# Shaping a minibinder for a DUF7000 protein

The surface this binder covers is a stretch of strands, rich in aromatic and aliphatic side chains, bordered by helices and loops that add polar and charged groups. It belongs to a DUF7000 domain-containing protein from Eubacteriales.

Target sequence: MENDVQKSIEIYKEQLSYGYIRTAYLVLTRYVAELKSRFSAQYKTGNISFGYLDYTYFPFFNQYLRNQKLRFGVVLNHEKMQFELWLMGQNADVQRKYWEILKKSVWNGNRKEMPKYSILEIVLED

Starting binder: DDDDDDEDDEEIILKILKMVYHIGKEVKAIFMFMLKKLKGGDDDDPEEELEKLLKKIDEEWNEFMN

This is the structural model for those sequences.
């Protein structure tokens, strides 16, 4: 059982030594940075959260969204290798409120349950 | 803007949906620009073409919201 952790570390070390993971990570995170840098000035963008090979993203909002206690995020989903748009509330009550309204939208992909960290997740590009 | 807008949930949702549409067009434009740079290395002012497209998308958005 501890051997599975040991194997994971050895695989990680070996794959890093080839350079492919580092190159992919740099390119993928640069895509996120490029999106942020060219993003419409109508929005305020937050800092990029790079994650640990799960989600690399930045939040953004305008005054209207701020007043509704909402924000968007452009998210690179490393597992699915796709860009997503997340709508997020500042707290669970806001998220539940908008989930009840939006849950049948075509953008929701027929989800029956609210996502753990968001109200709405939309695939932008892959 | 905010004058006497008795914004119910449906009006808020419509504005959110319009934002999603606008954001989708912006992200797609930027992504296609990045693919062109990666793929071809073409230097016929792809930067200027992107800026013109983004400006047009933002103008459509502003007209749509106003």
């Amino acid at each position: 059982m501890e051997n599975d952790v040991q194997k994971s570390i050895e695989i990680y070390k070996e794959q890093l030594s080839y350079g492919y993971i580092r190159t992919a990570y740099l390119v993928l995170t640069r895509y996120v940075a490029e999106l942020k840098s060219r993003f419409s000035a109508q929005y305020k963008t937050g800092n990029i959260s790079f994650g640990y090979l799960d989600y690399t993203y930045f939040p953004f909002f305008n005054q209207y969204l701020r007043n509704q206690k909402l924000r968007f995020g452009v998210v690179l989903n490393h597992e699915k290798m796709q860009f997503e748009l997340w709508l997020m509330g500042q707290n669970a009550d806001v998220q539940r409120k908008y989930w009840e309204i939006l849950k049948k939208s075509v953008w929701n992909g027929n989800r029956k349950e609210m996502p753990k960290y968001s109200i709405l997740e939309i695939v932008l590009e892959d | 803007d905010d004058d006497d807008d008795d914004e119910d949930d449906e009006e808020i949702i419509l504005k959110i949906l319009k934002m999603v549409y606008h954001i989708g067009k912006e992200v797609k434009a930027i992504f296609m620009f990045m693919l062109k740079k990666l793929k071809g290395g073409d230097d016929d002012d792809p930067e200027e073409e992107l800026e013109k497209l983004l400006k047009k998308i933002d103008e459509e958005w502003n007209e749509f919201m106003n």

The binder has 66 residues and two helices. Helix 1 lies along the target's hydrophobic patch, while helix 2 reaches the edge around target Arg38, Ser40 and Gln42. Every structure and outcome here is a computational prediction, and none comes from an assay.

Each candidate adds one or more swaps to the working design, the best so far, and is compared with it. Swaps always refer to the binder.

## p.Phe33Arg

What happens when an aromatic ring on helix 1 gives way to a positive charge?

Result: The swap is predicted to diminish binding and is dropped. Phe33 rests against target Arg38, whereas the candidate has no reliable pose. Trading a ring that can lie against arginine for another arginine plausibly replaces packing with repulsion.

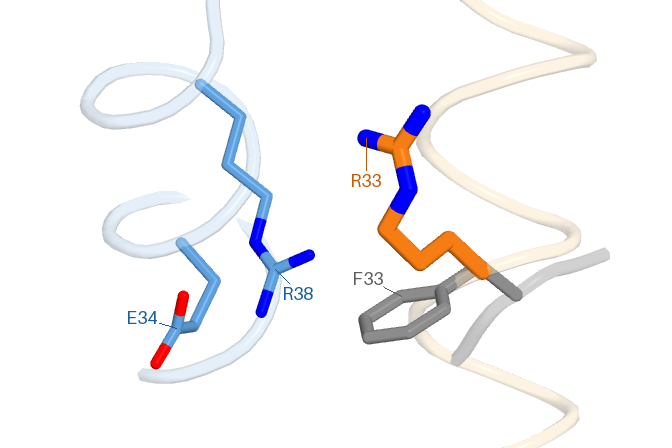
Close-up of p.Phe33Arg with target Glu34 and Arg38, showing the old side chain in gray, the new in orange and target residues in blue. The close-ups each come from a single predicted structure, whose polar contacts are dashed; the text counts only contacts that most of the models share.

## p.Glu7Leu + p.Ile13Glu + p.Val20Ile + p.Glu47Lys

How does the binder take charge changes on both helices, along with a larger residue 20?

Result: The set is computed to be unfavorable and is discarded. Originally, Glu7 hydrogen-bonds to target Tyr64, Ile13 touches target Ile101 and Leu102, Val20 sits among target Phe72, Leu85, Trp107 and Ile122, and Glu47 pairs with target Arg38. The candidate cannot be placed with confidence, and no single swap can be blamed.

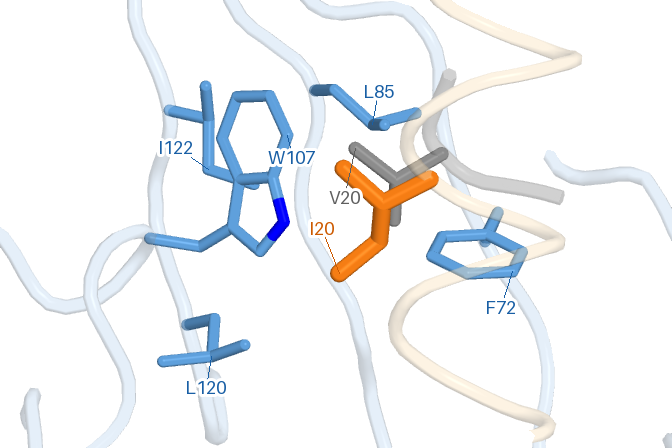
Close-up of p.Val20Ile with target Phe72, Leu85, Trp107 and Ile122.

## p.Met19His

What does a polar ring do in place of a flexible methionine on helix 1?

Result: This swap is predicted to boost binding and enters the working design. His19 keeps methionine's contacts with target Tyr64, Leu65 and Phe72, reaches target Tyr43 and hydrogen-bonds to target Asn62. A ring that both packs and bonds seems to suit this partly polar site, even though binder Trp61 and Asn62 lose their hydrogen bonds to target Gln42.

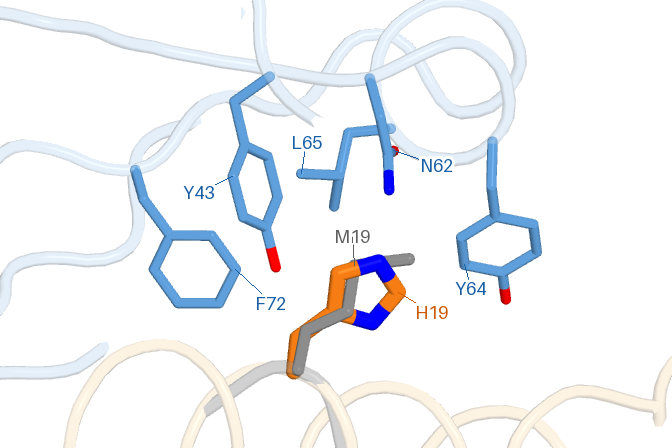
Close-up of p.Met19His with target Tyr43, Asn62, Tyr64, Leu65 and Phe72.

## p.Glu47Lys

What follows from this charge reversal on helix 2 alone?

Result: It is predicted to be severely damaging, so Glu47 stays. Glutamate forms a salt bridge with target Arg38, and with lysine no dependable pose emerges. The likely cause is that attraction has become repulsion.

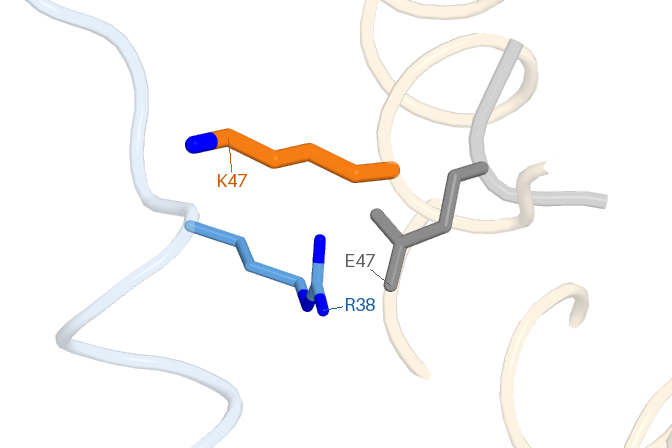
Close-up of p.Glu47Lys with target Arg38, the candidate laid onto the earlier design's pose.

## p.Ile23Ala

How does trimming a branched side chain midway along helix 1 affect the design?

Result: The calculation disfavors it, and Ile23 remains. Isoleucine spans target Tyr43, Phe60, Phe72 and Leu85, while alanine reaches only the phenylalanines. Binder Ile16 picks up contacts with target Leu70 and Tyr98, but these apparently cannot make up for an underfilled pocket.

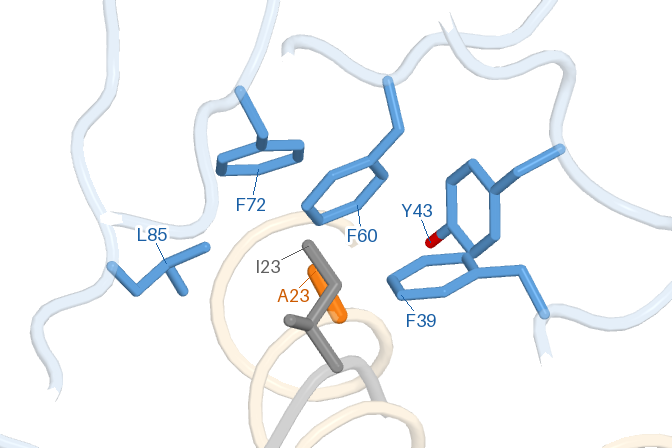
Close-up of p.Ile23Ala with target Tyr43, Phe60, Phe72 and Leu85.

## p.Val20Tyr + p.His22Leu + p.Glu26Leu

What comes of adding a tyrosine and two leucines to helix 1?

Result: The candidate is far inferior by the score and is set aside. Beforehand, Val20 occupies its hydrophobic pocket, His22 touches target Gln42 and hydrogen-bonds to target Tyr43, and Glu26 lies against target Ser40. Afterward, the pose is uncertain. Crowding at position 20 or removal of histidine's bonding groups could each contribute.

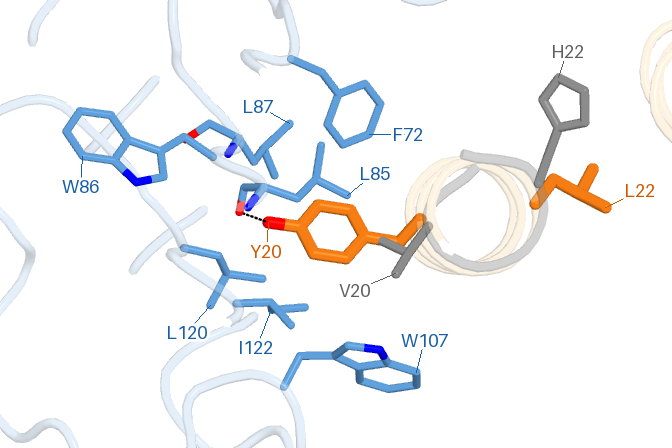
Close-up of p.Val20Tyr and p.His22Leu with target residues including Phe72, Leu85, Trp107 and Ile122.

## p.Glu7Asp + p.Phe33Trp + p.Leu50Tyr

How do a shorter acid and two bulkier side chains fare together?

Result: They are computed to be unfavorable and are not kept. Trp33 retains target Arg38 and adds target Glu34, while Tyr50 keeps leucine's contact with that arginine and hydrogen-bonds to its backbone. However, Asp7 loses glutamate's hold on target Tyr64, and binder Lys37 loses its salt bridge to target Glu34. These losses may outweigh the gains.

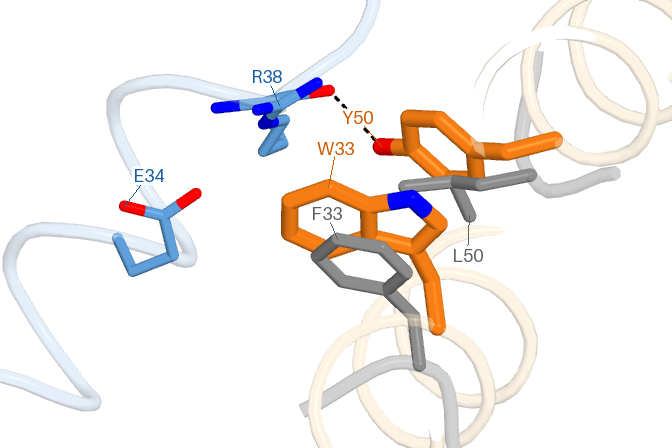
Close-up of p.Phe33Trp and p.Leu50Tyr with target Glu34 and Arg38.

## p.Asp6Asn + p.Glu26Val + p.Met34Phe

What is the effect of removing two acids and introducing a ring on helix 1?

Result: The calculation favors this candidate, which becomes the working design. Val26 adds target Phe39 to glutamate's contact with target Ser40. Phe34 keeps methionine's partners, target Tyr31 and Glu34, and extends to target Leu35. Loop residue 6 has no stable contact in either form. Broader hydrophobic packing is a reasonable explanation, though the swaps share the credit.

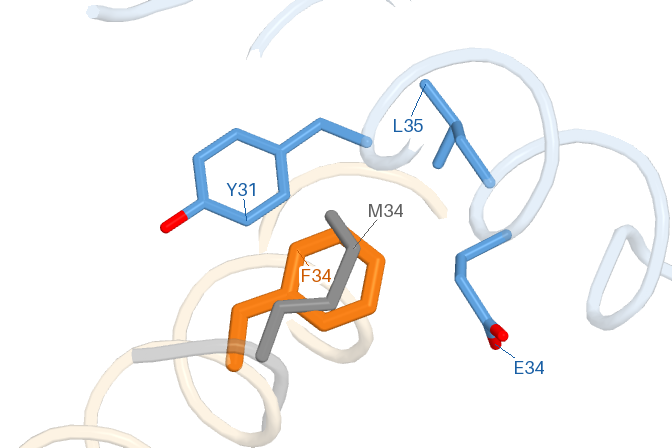
Close-up of p.Met34Phe with target Tyr31, Glu34 and Leu35.

## p.Ile13Glu + p.Phe31Lys + p.Leu38Ala

What if three hydrophobic residues on helix 1 become charged or small?

Result: The trio is predicted to be advantageous and is carried forward. Lys31 lies against target Asp126, as phenylalanine did, and also reaches target Phe83. Its long chain and positive tip may suit this mix of ring and acid. Glu13 keeps target Leu102 but releases Ile101, and Ala38 gives up only a glancing touch on target Tyr31. Since p.Ile13Glu also appeared in a discarded candidate, its own effect is unresolved.

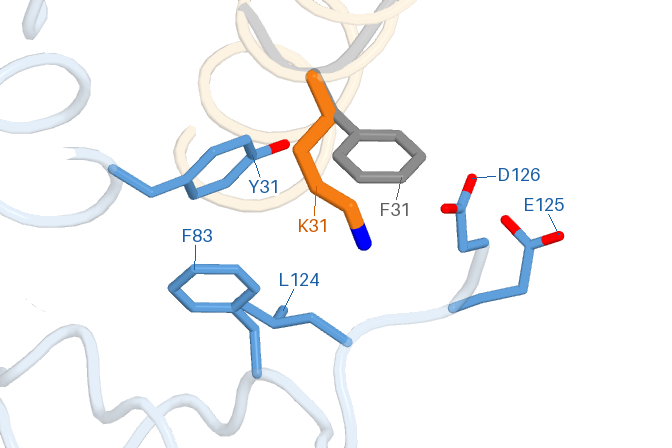
Close-up of p.Phe31Lys with target Phe83, Glu125 and Asp126.

## p.Asp3Asn + p.Val20Tyr + p.Val26Tyr

How does the design respond when two valines become tyrosines and a loop acid turns neutral?

Result: Predicted binding diminishes sharply, and the swaps are dropped. Tyr20 keeps target Leu85 and Ile122 but trades Phe72 and Trp107 for Leu124. Binder His19 also loses target Asn62 and Tyr64, suggesting that added bulk shifts the helix. Tyr26 has the same partners as valine, and residue 3 stays out of the interface.

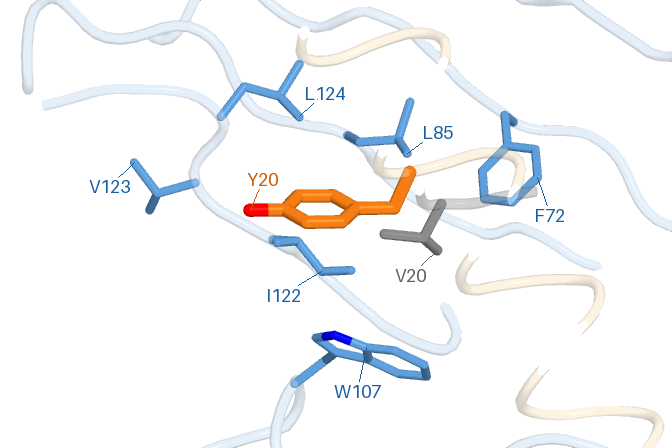
Close-up of p.Val20Tyr with target Phe72, Leu85, Trp107, Ile122 and Leu124.

## p.Ile12Val + p.Glu13Pro + p.Val20Thr + p.Lys37Asn

What do valine, proline, threonine and asparagine bring to helix 1?

Result: Together they are strongly disfavored by the calculation and are discarded. In the working design, Ile12 touches target Tyr98 and Ile101, Glu13 meets target Leu102, Val20 fills its pocket, and Lys37 sits near the like-charged target Arg38. The candidate yields no trustworthy pose. Proline can disrupt a helix, and threonine would put a hydroxyl in nonpolar surroundings, so either may contribute.

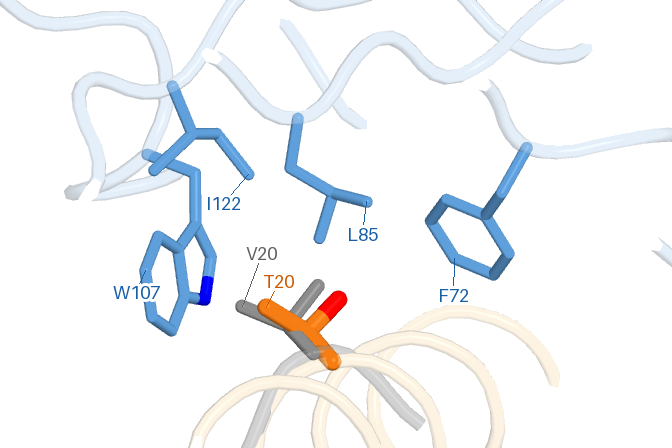
Close-up of p.Val20Thr with target Phe72, Leu85, Trp107 and Ile122.

## p.Ile16Phe

What changes when this aliphatic residue on helix 1 becomes aromatic?

Result: The swap is computed to be highly unfavorable, so Ile16 stays. Isoleucine touches target Leu102, and phenylalanine additionally reaches target Leu70, Phe72, Leu87 and Tyr98. Yet binder His19 loses target Leu65, Val20 loses target Phe72, and Ile30 loses target Phe39. The ring appears to gain its contacts by unseating the rest of the helix.

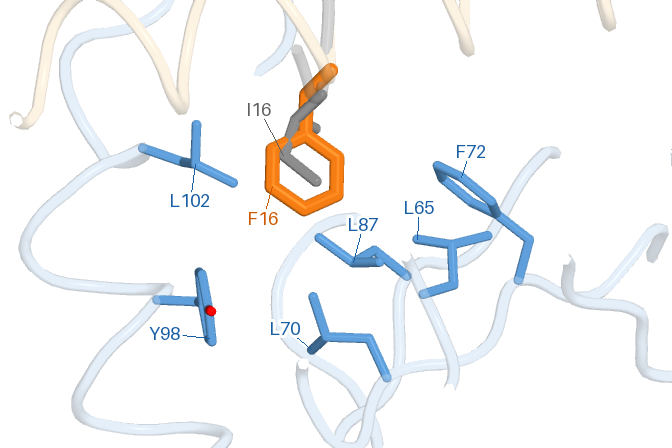
Close-up of p.Ile16Phe with target Leu70, Phe72, Leu87, Tyr98 and Leu102.

## p.Val26Lys + p.Glu47Lys + p.Leu50Tyr

How do two lysines and a tyrosine, spread over both helices, perform?

Result: They are predicted to diminish binding greatly and are left behind. Lys26 keeps target Phe39, leaves Ser40 and hydrogen-bonds to target Gln42 and the Arg38 backbone. Tyr50 moves from target Arg38 to a hydrogen bond with target Glu34. Lys47 loses the salt bridge, although binder Glu51 now pairs with target Arg38. The outcome is consistent with that of p.Glu47Lys alone.

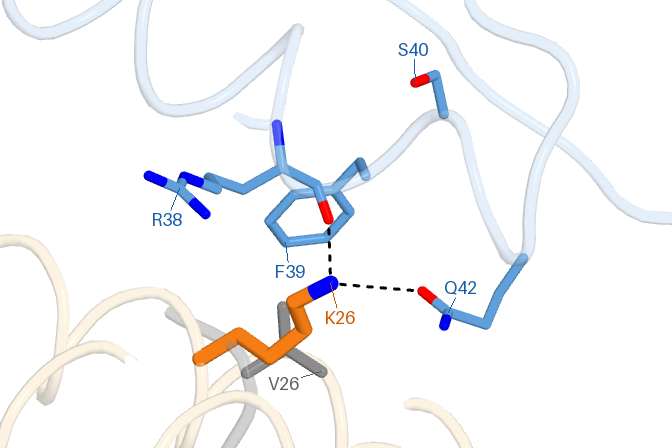
Close-up of p.Val26Lys with target Arg38, Phe39, Ser40 and Gln42.

## p.Phe33Tyr + p.Lys37Tyr + p.Leu54Ile

What results from two tyrosines on helix 1 and a leucine isomer on helix 2?

Result: The set is predicted to be tolerated, with essentially no change, and the working design stands. Tyr33 preserves the ring contact with target Arg38 and adds a hydrogen bond. Tyr37 removes a like charge near that arginine but finds no lasting partner. Residue 54 exchanges a faint touch on it for target Ser40. The contacts do not explain why these apparent gains bring no benefit.

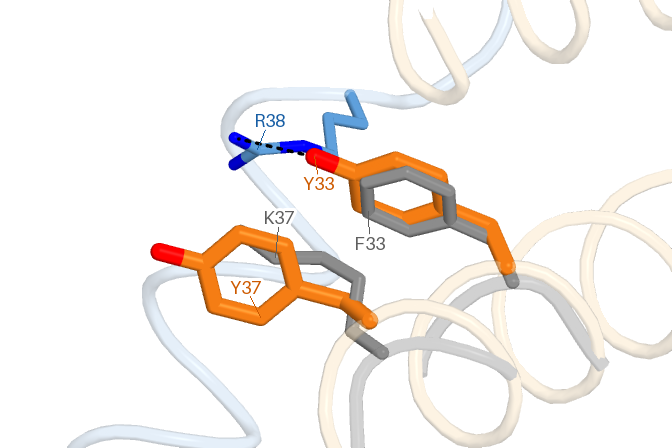
Close-up of p.Phe33Tyr and p.Lys37Tyr with target Arg38.

## p.Lys37Arg + p.Leu54Met + p.Trp61Tyr + p.Asn62Asp

How do four fairly conservative swaps, mostly on helix 2, compare?

Result: This candidate is superior by the score and becomes the working design. Arg37 forms a salt bridge with target Glu34, though it remains near target Arg38. Met54 settles against target Ser40. Tyr61 keeps tryptophan's contact with target Gln42 and hydrogen-bonds to target Asn62, while binder Asp62 turns a marginal contact with target Gln42 into a hydrogen bond. Better polar pairing along the edge may explain the collective gain.

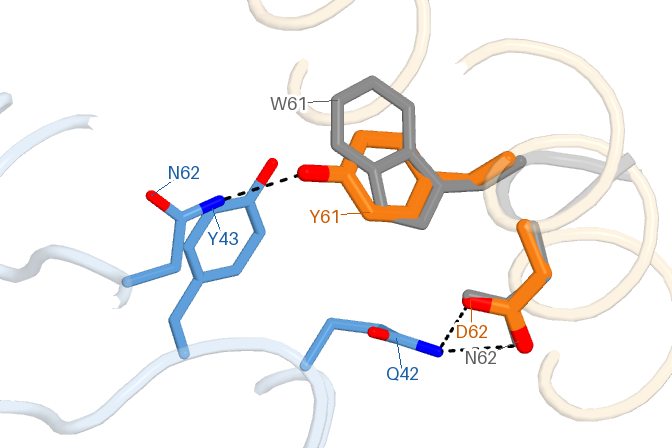
Close-up of p.Trp61Tyr and p.Asn62Asp with target Gln42, Tyr43 and Asn62.

## p.Lys18Ile + p.Asp45Glu + p.Pro46Leu

What happens with one swap on helix 1 and two at the start of helix 2?

Result: They are predicted to boost binding and join the working design. None of these positions holds a steady contact with the target, before or after. Elsewhere, binder Phe34 regains target Arg38 and binder Met65 meets target Tyr64. The effect may be indirect, through the binder's own shape, but the contacts leave the cause open.

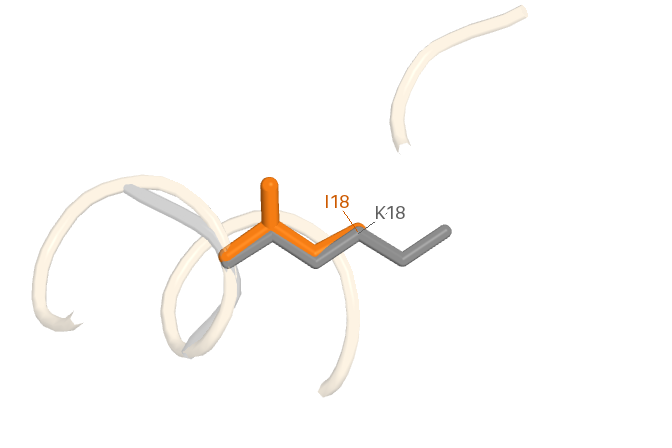
Close-up of p.Lys18Ile, with no target residue near enough to be drawn.

## p.Ile16Val + p.Met54Phe + p.Tyr61Ala

What if residues 16 and 61 shrink while residue 54 gains a ring?

Result: The combination is predicted to be very damaging and is dropped. In the working design, Ile16 now rests on target Trp107, Met54 on target Ser40, and Tyr61 links target Gln42 and Asn62. The candidate's placement is unreliable. Lost packing and removal of the tyrosine hydroxyl are plausible, inseparable causes.

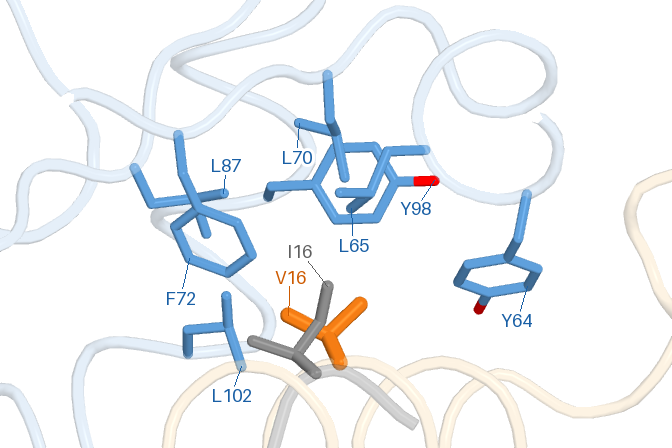
Close-up of p.Ile16Val with target residues including Leu70, Phe72, Tyr98 and Leu102.

## p.Ile16Thr + p.Leu17Trp + p.Tyr61Asp

How does the binder fare with threonine and tryptophan side by side, plus an acid on helix 2?

Result: The calculation heavily disfavors the set, and the working design is unchanged. Ile16 and Leu17 both lean on target Trp107, and Tyr61 bonds to target Asn62. The candidate has no convincing pose. Altered size and polarity may spoil the hydrophobic fit, while aspartate lacks tyrosine's reach.

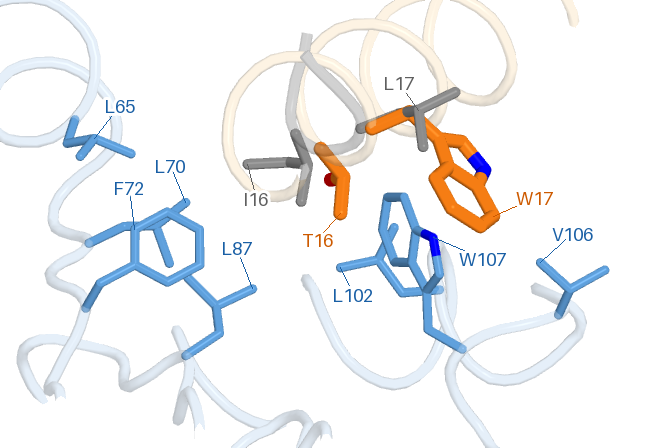
Close-up of p.Ile16Thr and p.Leu17Trp with target Phe72, Leu102 and Trp107, the candidate laid onto the earlier design's pose.

## The final design

The best design overall is the one completed by p.Lys18Ile + p.Asp45Glu + p.Pro46Leu, which carries all the earlier accepted swaps. It is computed to be far superior to the start, with a confidently modelled interface.

Final binder: DDDDDNEDDEEIELKILIHVYHIGKVVKAIKMFFLKRAKGGDDDELEEELEKLMKKIDEEYDEFMN

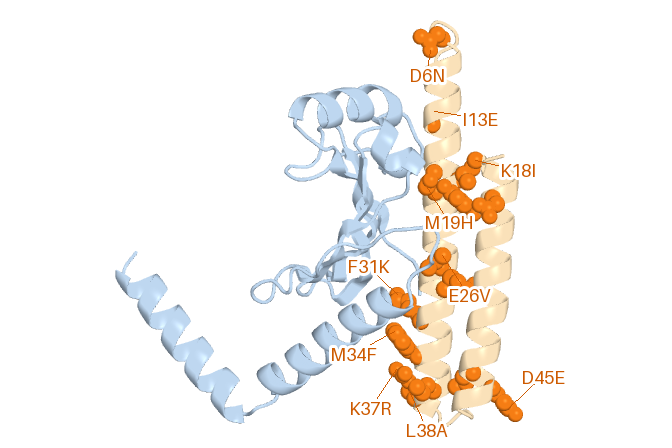
The whole final complex, with the target in pale blue, the binder in pale orange and side chains that differ from the start as orange spheres.

## What this target wants

The predictions favor medium-sized aliphatic side chains at binder positions 16, 17, 20 and 23, facing target Phe60, Phe72, Leu85, Trp107 and Ile122. Fit seems to matter more than bulk: phenylalanine at 16 and alanine at 23 are each disfavored alone. Every candidate replacing Val20 also loses ground, though always with other swaps. At binder position 19, histidine is favored, packing among aromatics while bonding to target Asn62.

Around target Arg38, the predictions favor an acid at binder position 47 and phenylalanine or tyrosine at 33. Support from grouped swaps extends to binder Val26 and Phe34 for packing, Lys31 and Arg37 opposite target Asp126 and Glu34, and Tyr61 and Asp62 for hydrogen bonds to target Asn62 and Gln42.

The calculations advise against positive charge at binder positions 33 and 47, and against overfilling or hollowing out the hydrophobic center. A new contact is worth judging by what it displaces along the rest of the helix.